Nanobody recognition of archaeal ribonuclease P protein component 1

The target is an archaeal protein subunit of ribonuclease P, the enzyme that trims the 5′ leader from precursor tRNA. Its binding site consists mainly of β-strands, bordered by loops and a short helical stretch. The binder is a 120-residue nanobody.

Target sequence: MHELTGLRVRVVLATDGGMIGMEGTVMNETRETLVIEDGHERIVPKRGTTFEFTLDDGSTSVLEGDAIAYRPEDRIKRAGDHRRRSRG

Starting nanobody: QVQLQESGGGLVQAGGSLRLSCAASGSTSSILIMGWYRQAPGKEREQVAGINRAGITGYADSVKGRFTISRDNDTVYLQMNSLKPEDTAVYYCAALAKNPRNPRGSIYYWGQGTQVTVSS

Here is the predicted structure of the unmutated complex.
Amino acid sequence: MHELTGLRVRVVLATDGGMIGMEGTVMNETRETLVIEDGHERIVPKRGTTFEFTLDDGSTSVLEGDAIAYRPEDRIKRAGDHRRRSRG
Amino acid sequence: QVQLQESGGGLVQAGGSLRLSCAASGSTSSILIMGWYRQAPGKEREQVAGINRAGITGYADSVKGRFTISRDNDTVYLQMNSLKPEDTAVYYCAALAKNPRNPRGSIYYWGQGTQVTVSS
Repeated sequence: MHELTGLRVRVVLATDGGMIGMEGTVMNETRETLVIEDGHERIVPKRGTTFEFTLDDGSTSVLEGDAIAYRPEDRIKRAGDHRRRSRG
Repeated sequence: QVQLQESGGGLVQAGGSLRLSCAASGSTSSILIMGWYRQAPGKEREQVAGINRAGITGYADSVKGRFTISRDNDTVYLQMNSLKPEDTAVYYCAALAKNPRNPRGSIYYWGQGTQVTVSS
């Protein structure tokens, strides 16, 4: 399970103003996108987008999509590592 | 902690302009995004514009082309041109920052709000 998959997410900054305020659950992640569900699946580009995630402990964390656009290899490699589940 | 001080609101005729300012103080290195929200009577608060430290900006569709957000260090500005009566609202400066109690988390700081009234 990827670190971001399953988390609640909100788009807090985006160059496409139609995405600002979009909120849902991360269903999938590619190198360049997050797939977010809020009744329907939507593909949201990482570049130019800032995301606010709700973590397992209920706190929020902000990630710049540009900073995570090159991480699919790290998340794939971690699949065989630790799966210290989110506590919920 | 972060404190936000807004200024620049007021009454203006439709078609006019205003410039809002918001100065951040305190633990400003923790700020990730600064921006503006607004709330009109009977409506939910909505994001108007935001800017991150890299200078990437975002605007709500309703203000794009008329409003410009900019930043000079820890002060952000909202230049509001071609104002319309529907822009009437209380405008709040907001800062989204790293949470000092949980470095993986974030927290919002808010200004007190400044009234913008656009008359026809």

Numbering runs sequentially along each chain rather than following an antibody scheme. The structures here are computed, so every effect on binding is a prediction and none is a measurement.

At the start, binder I33 in CDR1 packs against target L13 and T50, and binder N52 in CDR2 also meets L13. Framework Q47 hydrogen-bonds to the backbone of target V12 and rests on target I20. In CDR3, L96 lies against target V62, R104 makes a backbone hydrogen bond with target S61, and S106 bonds to target T60. All swaps are in the binder, and each mutant is compared with the template, the best design up to that point.

1. I56T is predicted to be neutral. In CDR2, isoleucine only grazes target L13 and T15, whereas the smaller threonine packs on L13, and binder I33 gains contact with target V12. These adjustments bring no net benefit, and the starting design remains the template.

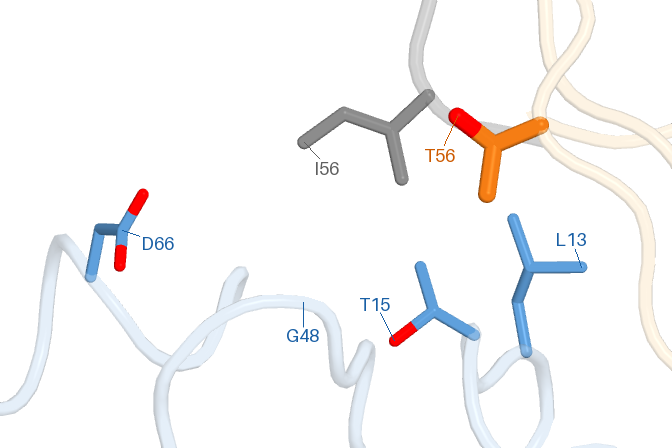
I56T beside target L13 and T15, with the old side chain gray, the new one orange and target residues blue. The close-ups each come from a single predicted structure, whose polar contacts are dashed; the text counts only contacts that most of the models share.

2. Y59W with S106T leaves predicted affinity about the same. In CDR2, tryptophan replaces a glancing tyrosine contact with packing on target G17 and a backbone bond to target G18. In CDR3, threonine keeps serine's hydroxyl and its bonding to target T60 while adding contact with target V62. Binder Y108 also bonds to target E52, yet the extra contacts do not displace the template.

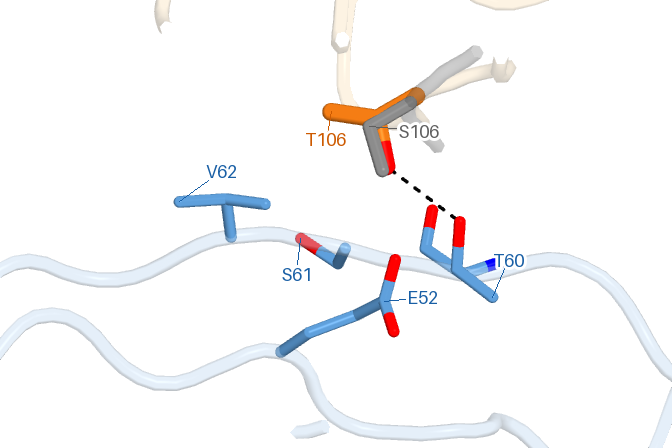
S106T with target E52, T60, S61 and V62.

3. Y59H with G105L is expected to enhance affinity. Histidine, like tyrosine, only brushes target G17 and I20. In CDR3, glycine hardly reaches target T60, but leucine supplies a side chain that lies against target S59 and T60. Covering that surface is a plausible source of the gain, although neither swap is tested alone. Both enter the template.

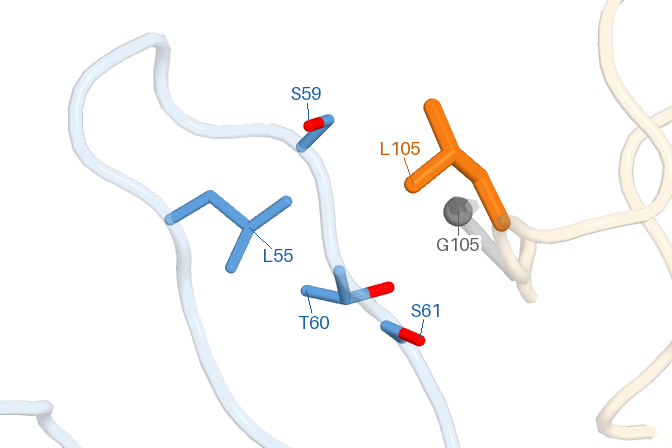
G105L with target L55, S59, T60 and S61.

4. L105H with Y108N is predicted to make little difference. Histidine retains leucine's contact with target S59 but not with T60. At CDR3 position 108, asparagine hydrogen-bonds to target E52, where tyrosine had packed, and binder Q47 stops packing on target V12. Polar bonding may offset the lost packing, and the template stays as it is.

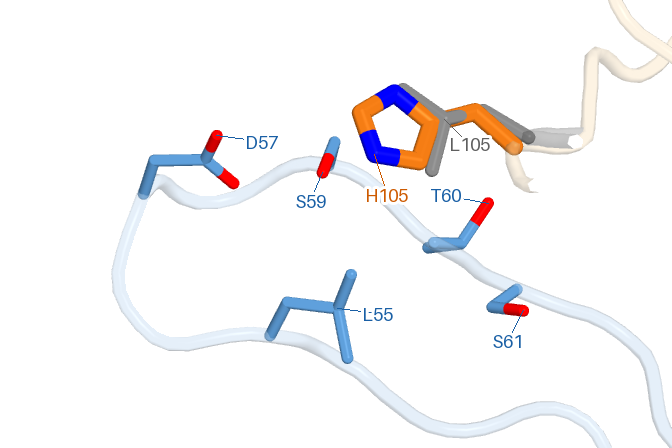
L105H with target L55, S59, T60 and S61.

5. With R104E and Y108R, predicted affinity increases. Position 104 keeps its backbone bond to target S61 despite the charge reversal. Arginine at 108 replaces tyrosine's packing on target E52 with a salt bridge, though it also approaches the like-charged target R10. The attraction may outweigh that repulsion, but the gain belongs to the pair, and both swaps are carried forward.

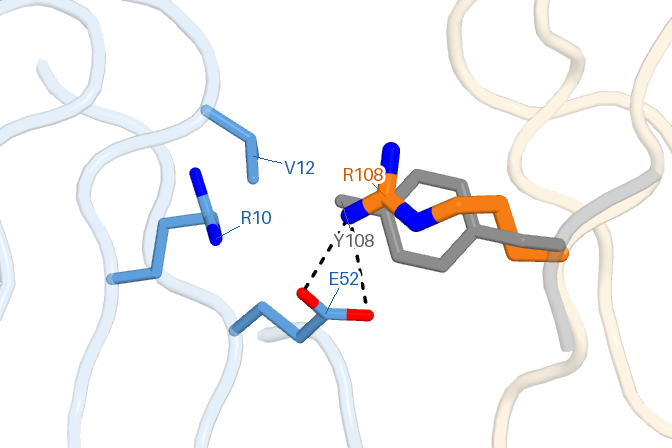
Y108R with target R10, V12 and E52.

6. L96F alone is predicted to be beneficial. Leucine packs on target V12 and V62, and phenylalanine keeps both while extending to target E52. The broad ring probably fills this largely nonpolar patch more completely. In the framework, Q47 gains a hydrogen bond to the backbone of target G21, and A60 settles against target I20. F96 joins the template.

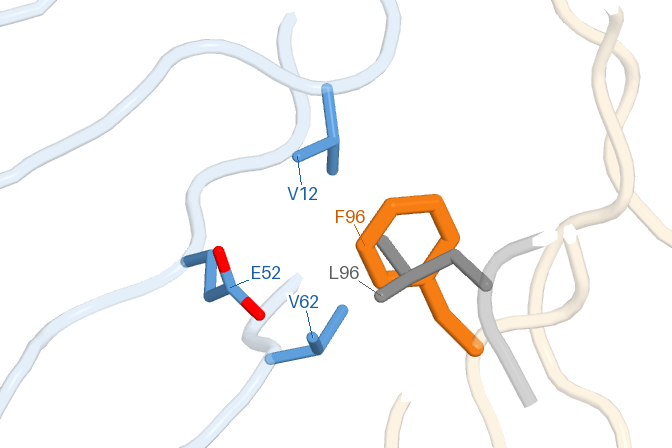
L96F with target V12, E52 and V62.

7. H59Y with S106N ranks far worse. Serine 106 had bonded to target T60 and packed against target S61 and V62, but the mutant cannot be placed on the target with confidence. Since tyrosine at 59 is accommodated in the starting design, suspicion falls on asparagine, whose amide may not fit where a small hydroxyl does. The template is retained.

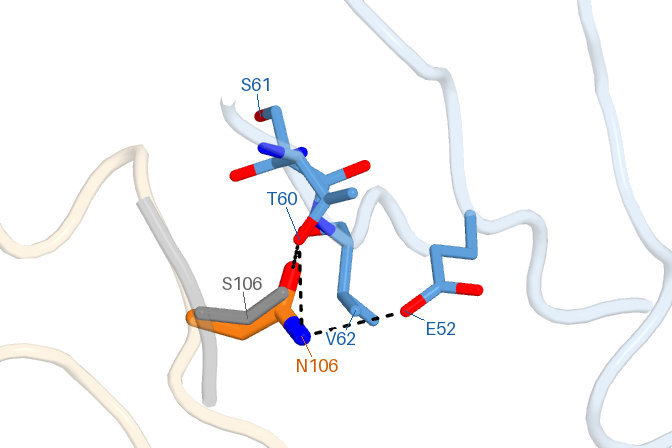
S106N with target E52, T60, S61 and V62.

8. G58Y with F96L is expected to reduce affinity sharply. No reliable binding arrangement emerges, so new contacts are unknown. Leucine gives up the ring favored in mutant 6, although earlier designs accommodate it. Tyrosine may add a further problem by crowding CDR2, where glycine lies lightly against target L13, A14, T15 and I20. Neither swap is kept.

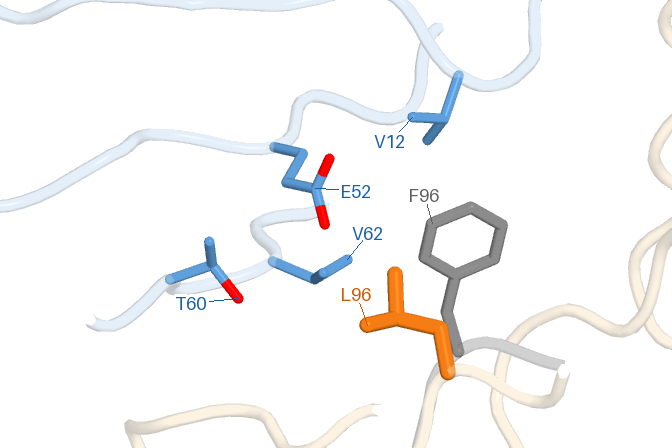
F96L with target V12, E52, T60 and V62.

9. L105I with S106G is predicted to be strongly deleterious. The model finds no convincing placement. Isoleucine branches closer to the backbone than the leucine resting on target S59, while glycine removes the hydroxyl beside target T60 and adds flexibility. Either could unsettle this part of CDR3, and the template stands.

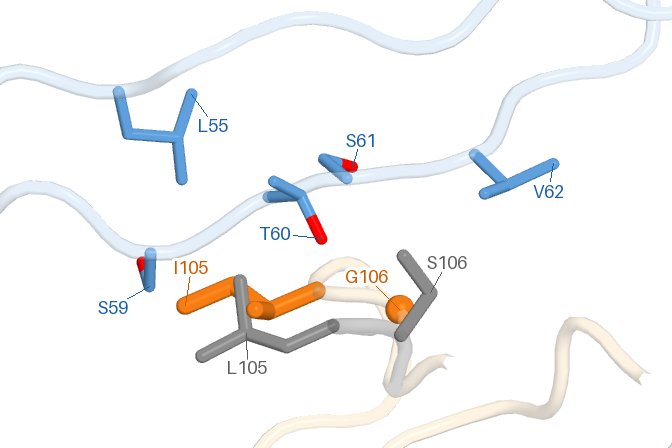
S106G and L105I with target L55, S59, T60, S61 and V62.

10. For F96T with R108P, predicted affinity decreases greatly. Threonine reaches target V62 but not V12 or E52, and proline gives up the salt bridge without making any lasting contact. Binder Y37 and Q47 gain bonds to target R10, and binder I33 meets target V12, but the framework contacts with target G21 and I20 acquired in mutant 6 disappear. The gains evidently do not compensate, so the mutant is dropped.

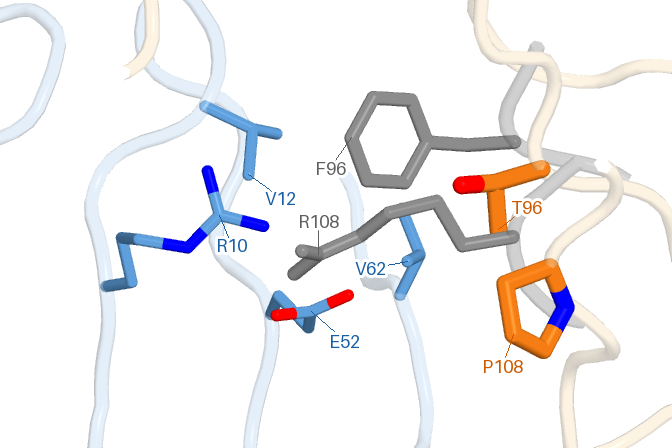
F96T and R108P with target R10, V12, E52 and V62.

11. R108K ranks worse. Lysine preserves the salt bridge with target E52 and avoids the close approach to target R10, which might seem an advantage. However, binder Q47 loses its bond to target G21, and binder A60 leaves target I20. Charge alone is apparently insufficient, and arginine's longer, planar group may support a better seating of the nanobody. R108 stays.

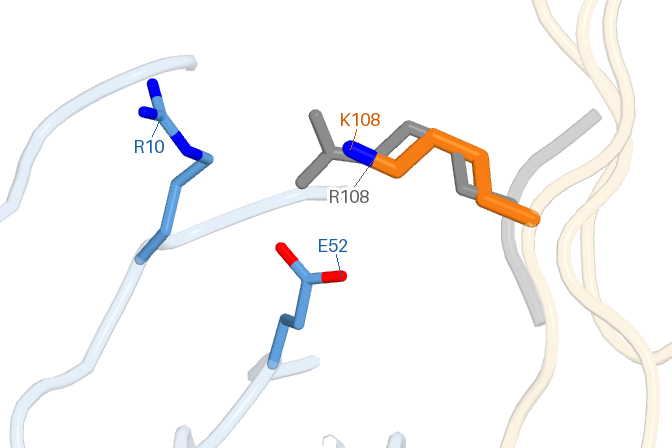
R108K with target R10 and E52.

12. G50I with E104V is expected to reduce affinity substantially. The mutant's position on the target is uncertain. Isoleucine adds bulk in CDR2 where glycine just touches target L13, and the β-branched valine might disturb the backbone bond from position 104 to target S61. The two effects cannot be separated, and both swaps are discarded.

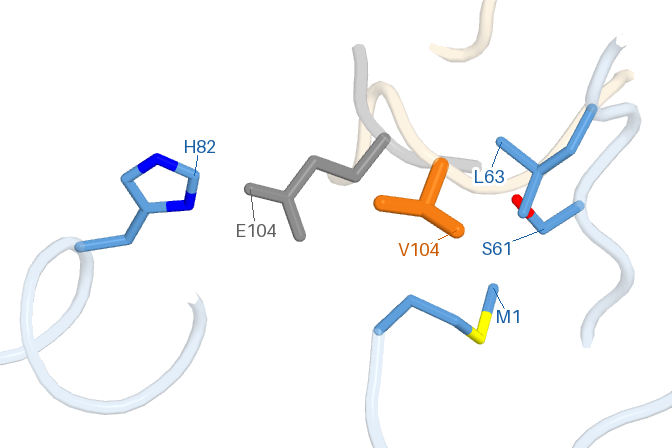
E104V laid onto the template's pose, with target M1, S61, L63 and H82.

13. H59L has essentially no effect on predicted affinity. Both side chains merely skim target A14, G17 and I20. Exchanging a polar ring for an aliphatic group so freely suggests that this position contributes little to recognition. Histidine remains in the template.

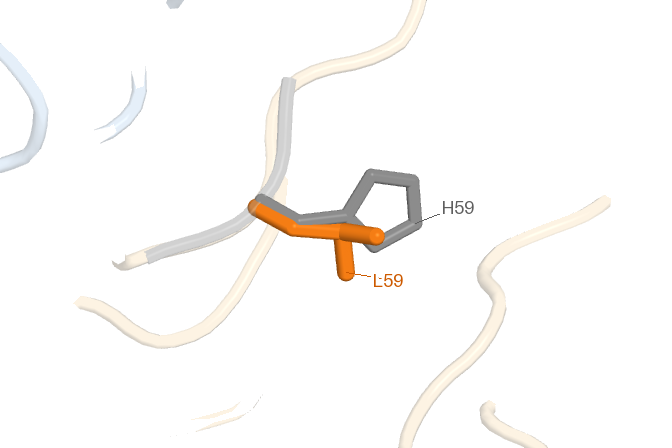
H59L, with no target residue near enough to be drawn.

14. I33M with L105Y ranks much worse. Methionine keeps isoleucine's contacts with target L13 and T50 and adds V12, while tyrosine packs on target L55 in place of S59. The bond from binder Q47 to target G21 and the packing of binder A60 on target I20 are lost. The longer side chains may shift the nanobody's seating, and neither is adopted.

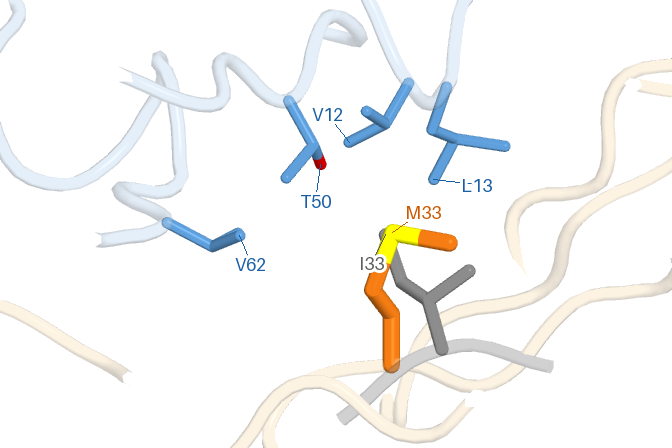
I33M with target V12, L13, T50 and V62.

15. T57I with G58D causes a large decrease in predicted affinity. Both original CDR2 residues lightly touch target L13, A14 and T15, and the mutant yields no trustworthy complex. As in mutant 8, replacing G58 accompanies a steep fall. This hints that the position needs glycine's small size or backbone freedom, though each case involves a second swap. The template is unchanged.

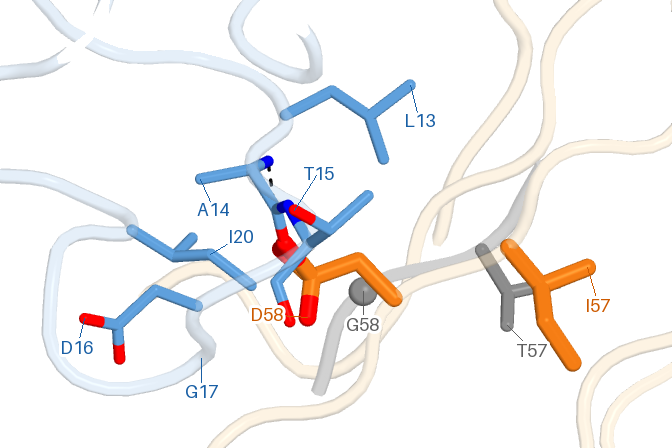
G58D and T57I with target L13, A14, T15, D16, G17 and I20.

16. L105M with R108L is predicted to be highly deleterious. Methionine trades contact with target S59 for L55, as tyrosine does in mutant 14. Leucine at 108 cannot pair with target E52 and only grazes target R10, and binder A60 loses target I20. Removing the salt bridge is a plausible contributor to the decline, and the mutant is set aside.

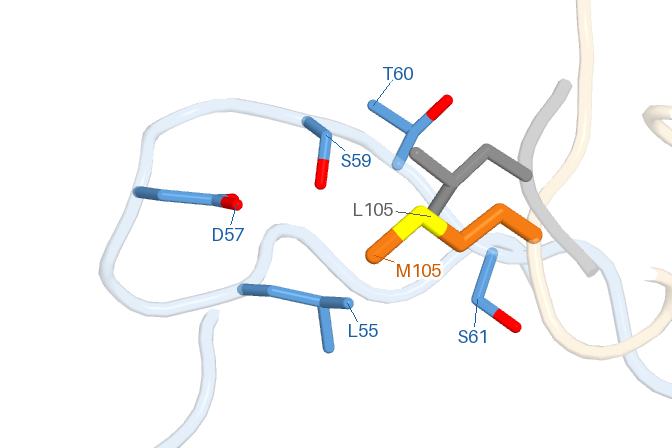
L105M with target L55, D57, S59, T60 and S61.

17. S106K with R108E ranks far below the template. With no dependable model of the complex, any explanation rests on the old contacts. Lysine puts a long, charged chain where serine fits closely against target T60. Glutamate would face the like-charged target E52, a cost that nearby target R10 may not offset. Neither swap is retained.

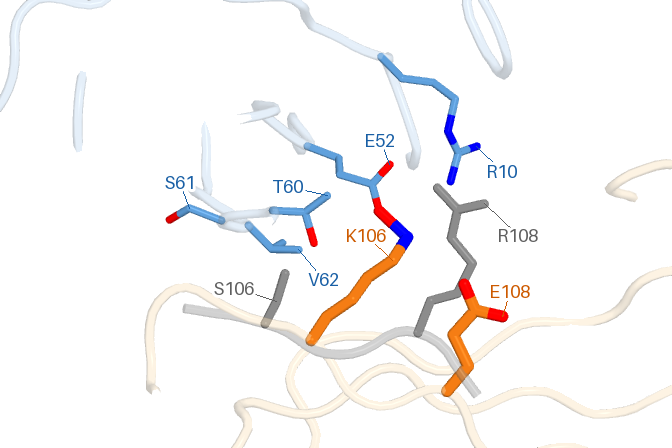
S106K and R108E with target R10, E52, T60, S61 and V62.

18. L32K with F96R is expected to reduce affinity. In CDR1, lysine keeps leucine's packing on target V62 and adds a bond to its backbone. Arginine preserves phenylalanine's packing partners and forms a salt bridge with target E52, but brings positive charge near target R10. Binder I33 gains target V12, while binder Q47 loses target G21 and binder A60 loses target I20. The added polar bonds do not appear to repay these costs, and the template is kept.

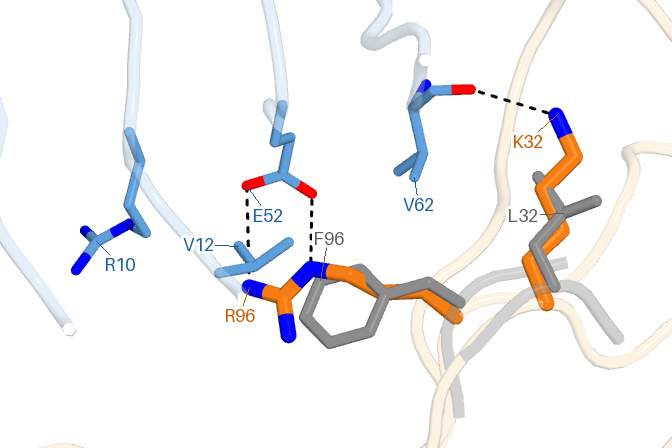
F96R and L32K with target R10, V12, E52 and V62.

The best design is mutant 6, which carries Y59H, L96F, R104E, G105L and Y108R. It ranks far better than the starting nanobody, although its predicted interface is only moderately confident.

Final nanobody: QVQLQESGGGLVQAGGSLRLSCAASGSTSSILIMGWYRQAPGKEREQVAGINRAGITGHADSVKGRFTISRDNDTVYLQMNSLKPEDTAVYYCAAFAKNPRNPELSIRYWGQGTQVTVSS

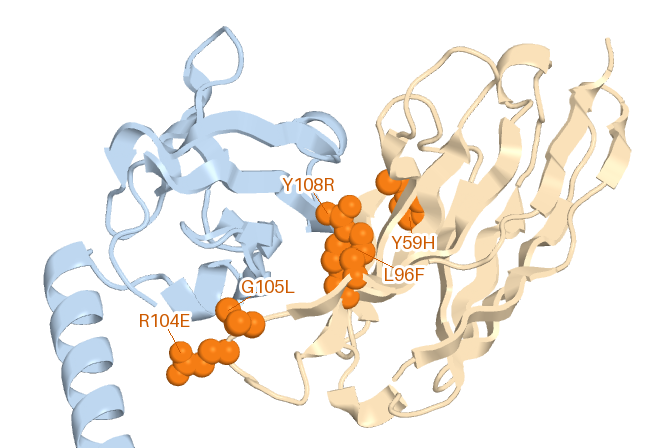
The final complex, with the target pale blue, the binder pale orange and side chains that differ from the start as orange spheres.

Against this target, the predictions favor nonpolar packing on the strands, flanked by well-placed polar contacts. Binder position 96 does best with phenylalanine, spanning target V12, E52 and V62, while binder L32 and I33 cover target V62, L13 and T50. Position 108 prefers arginine, paired with target E52, even over lysine. Position 106 appears to need a small hydroxyl side chain, serine or threonine, beside target T60. Leucine at 105 suits target S59, and position 104 contacts target S61 through its backbone.

The predictions also favor preserving the framework contacts of Q47 with target V12 and G21, and of A60 with target I20. Binder position 59 is comparatively permissive. Swaps to avoid include side chains in place of binder G50 or G58, tyrosine or methionine at 105, removal of the hydroxyl at 106, and small or charged residues at 96, though these cautions all rest on paired swaps. Throughout, an added contact is no guarantee of higher predicted affinity, especially when contacts elsewhere are lost.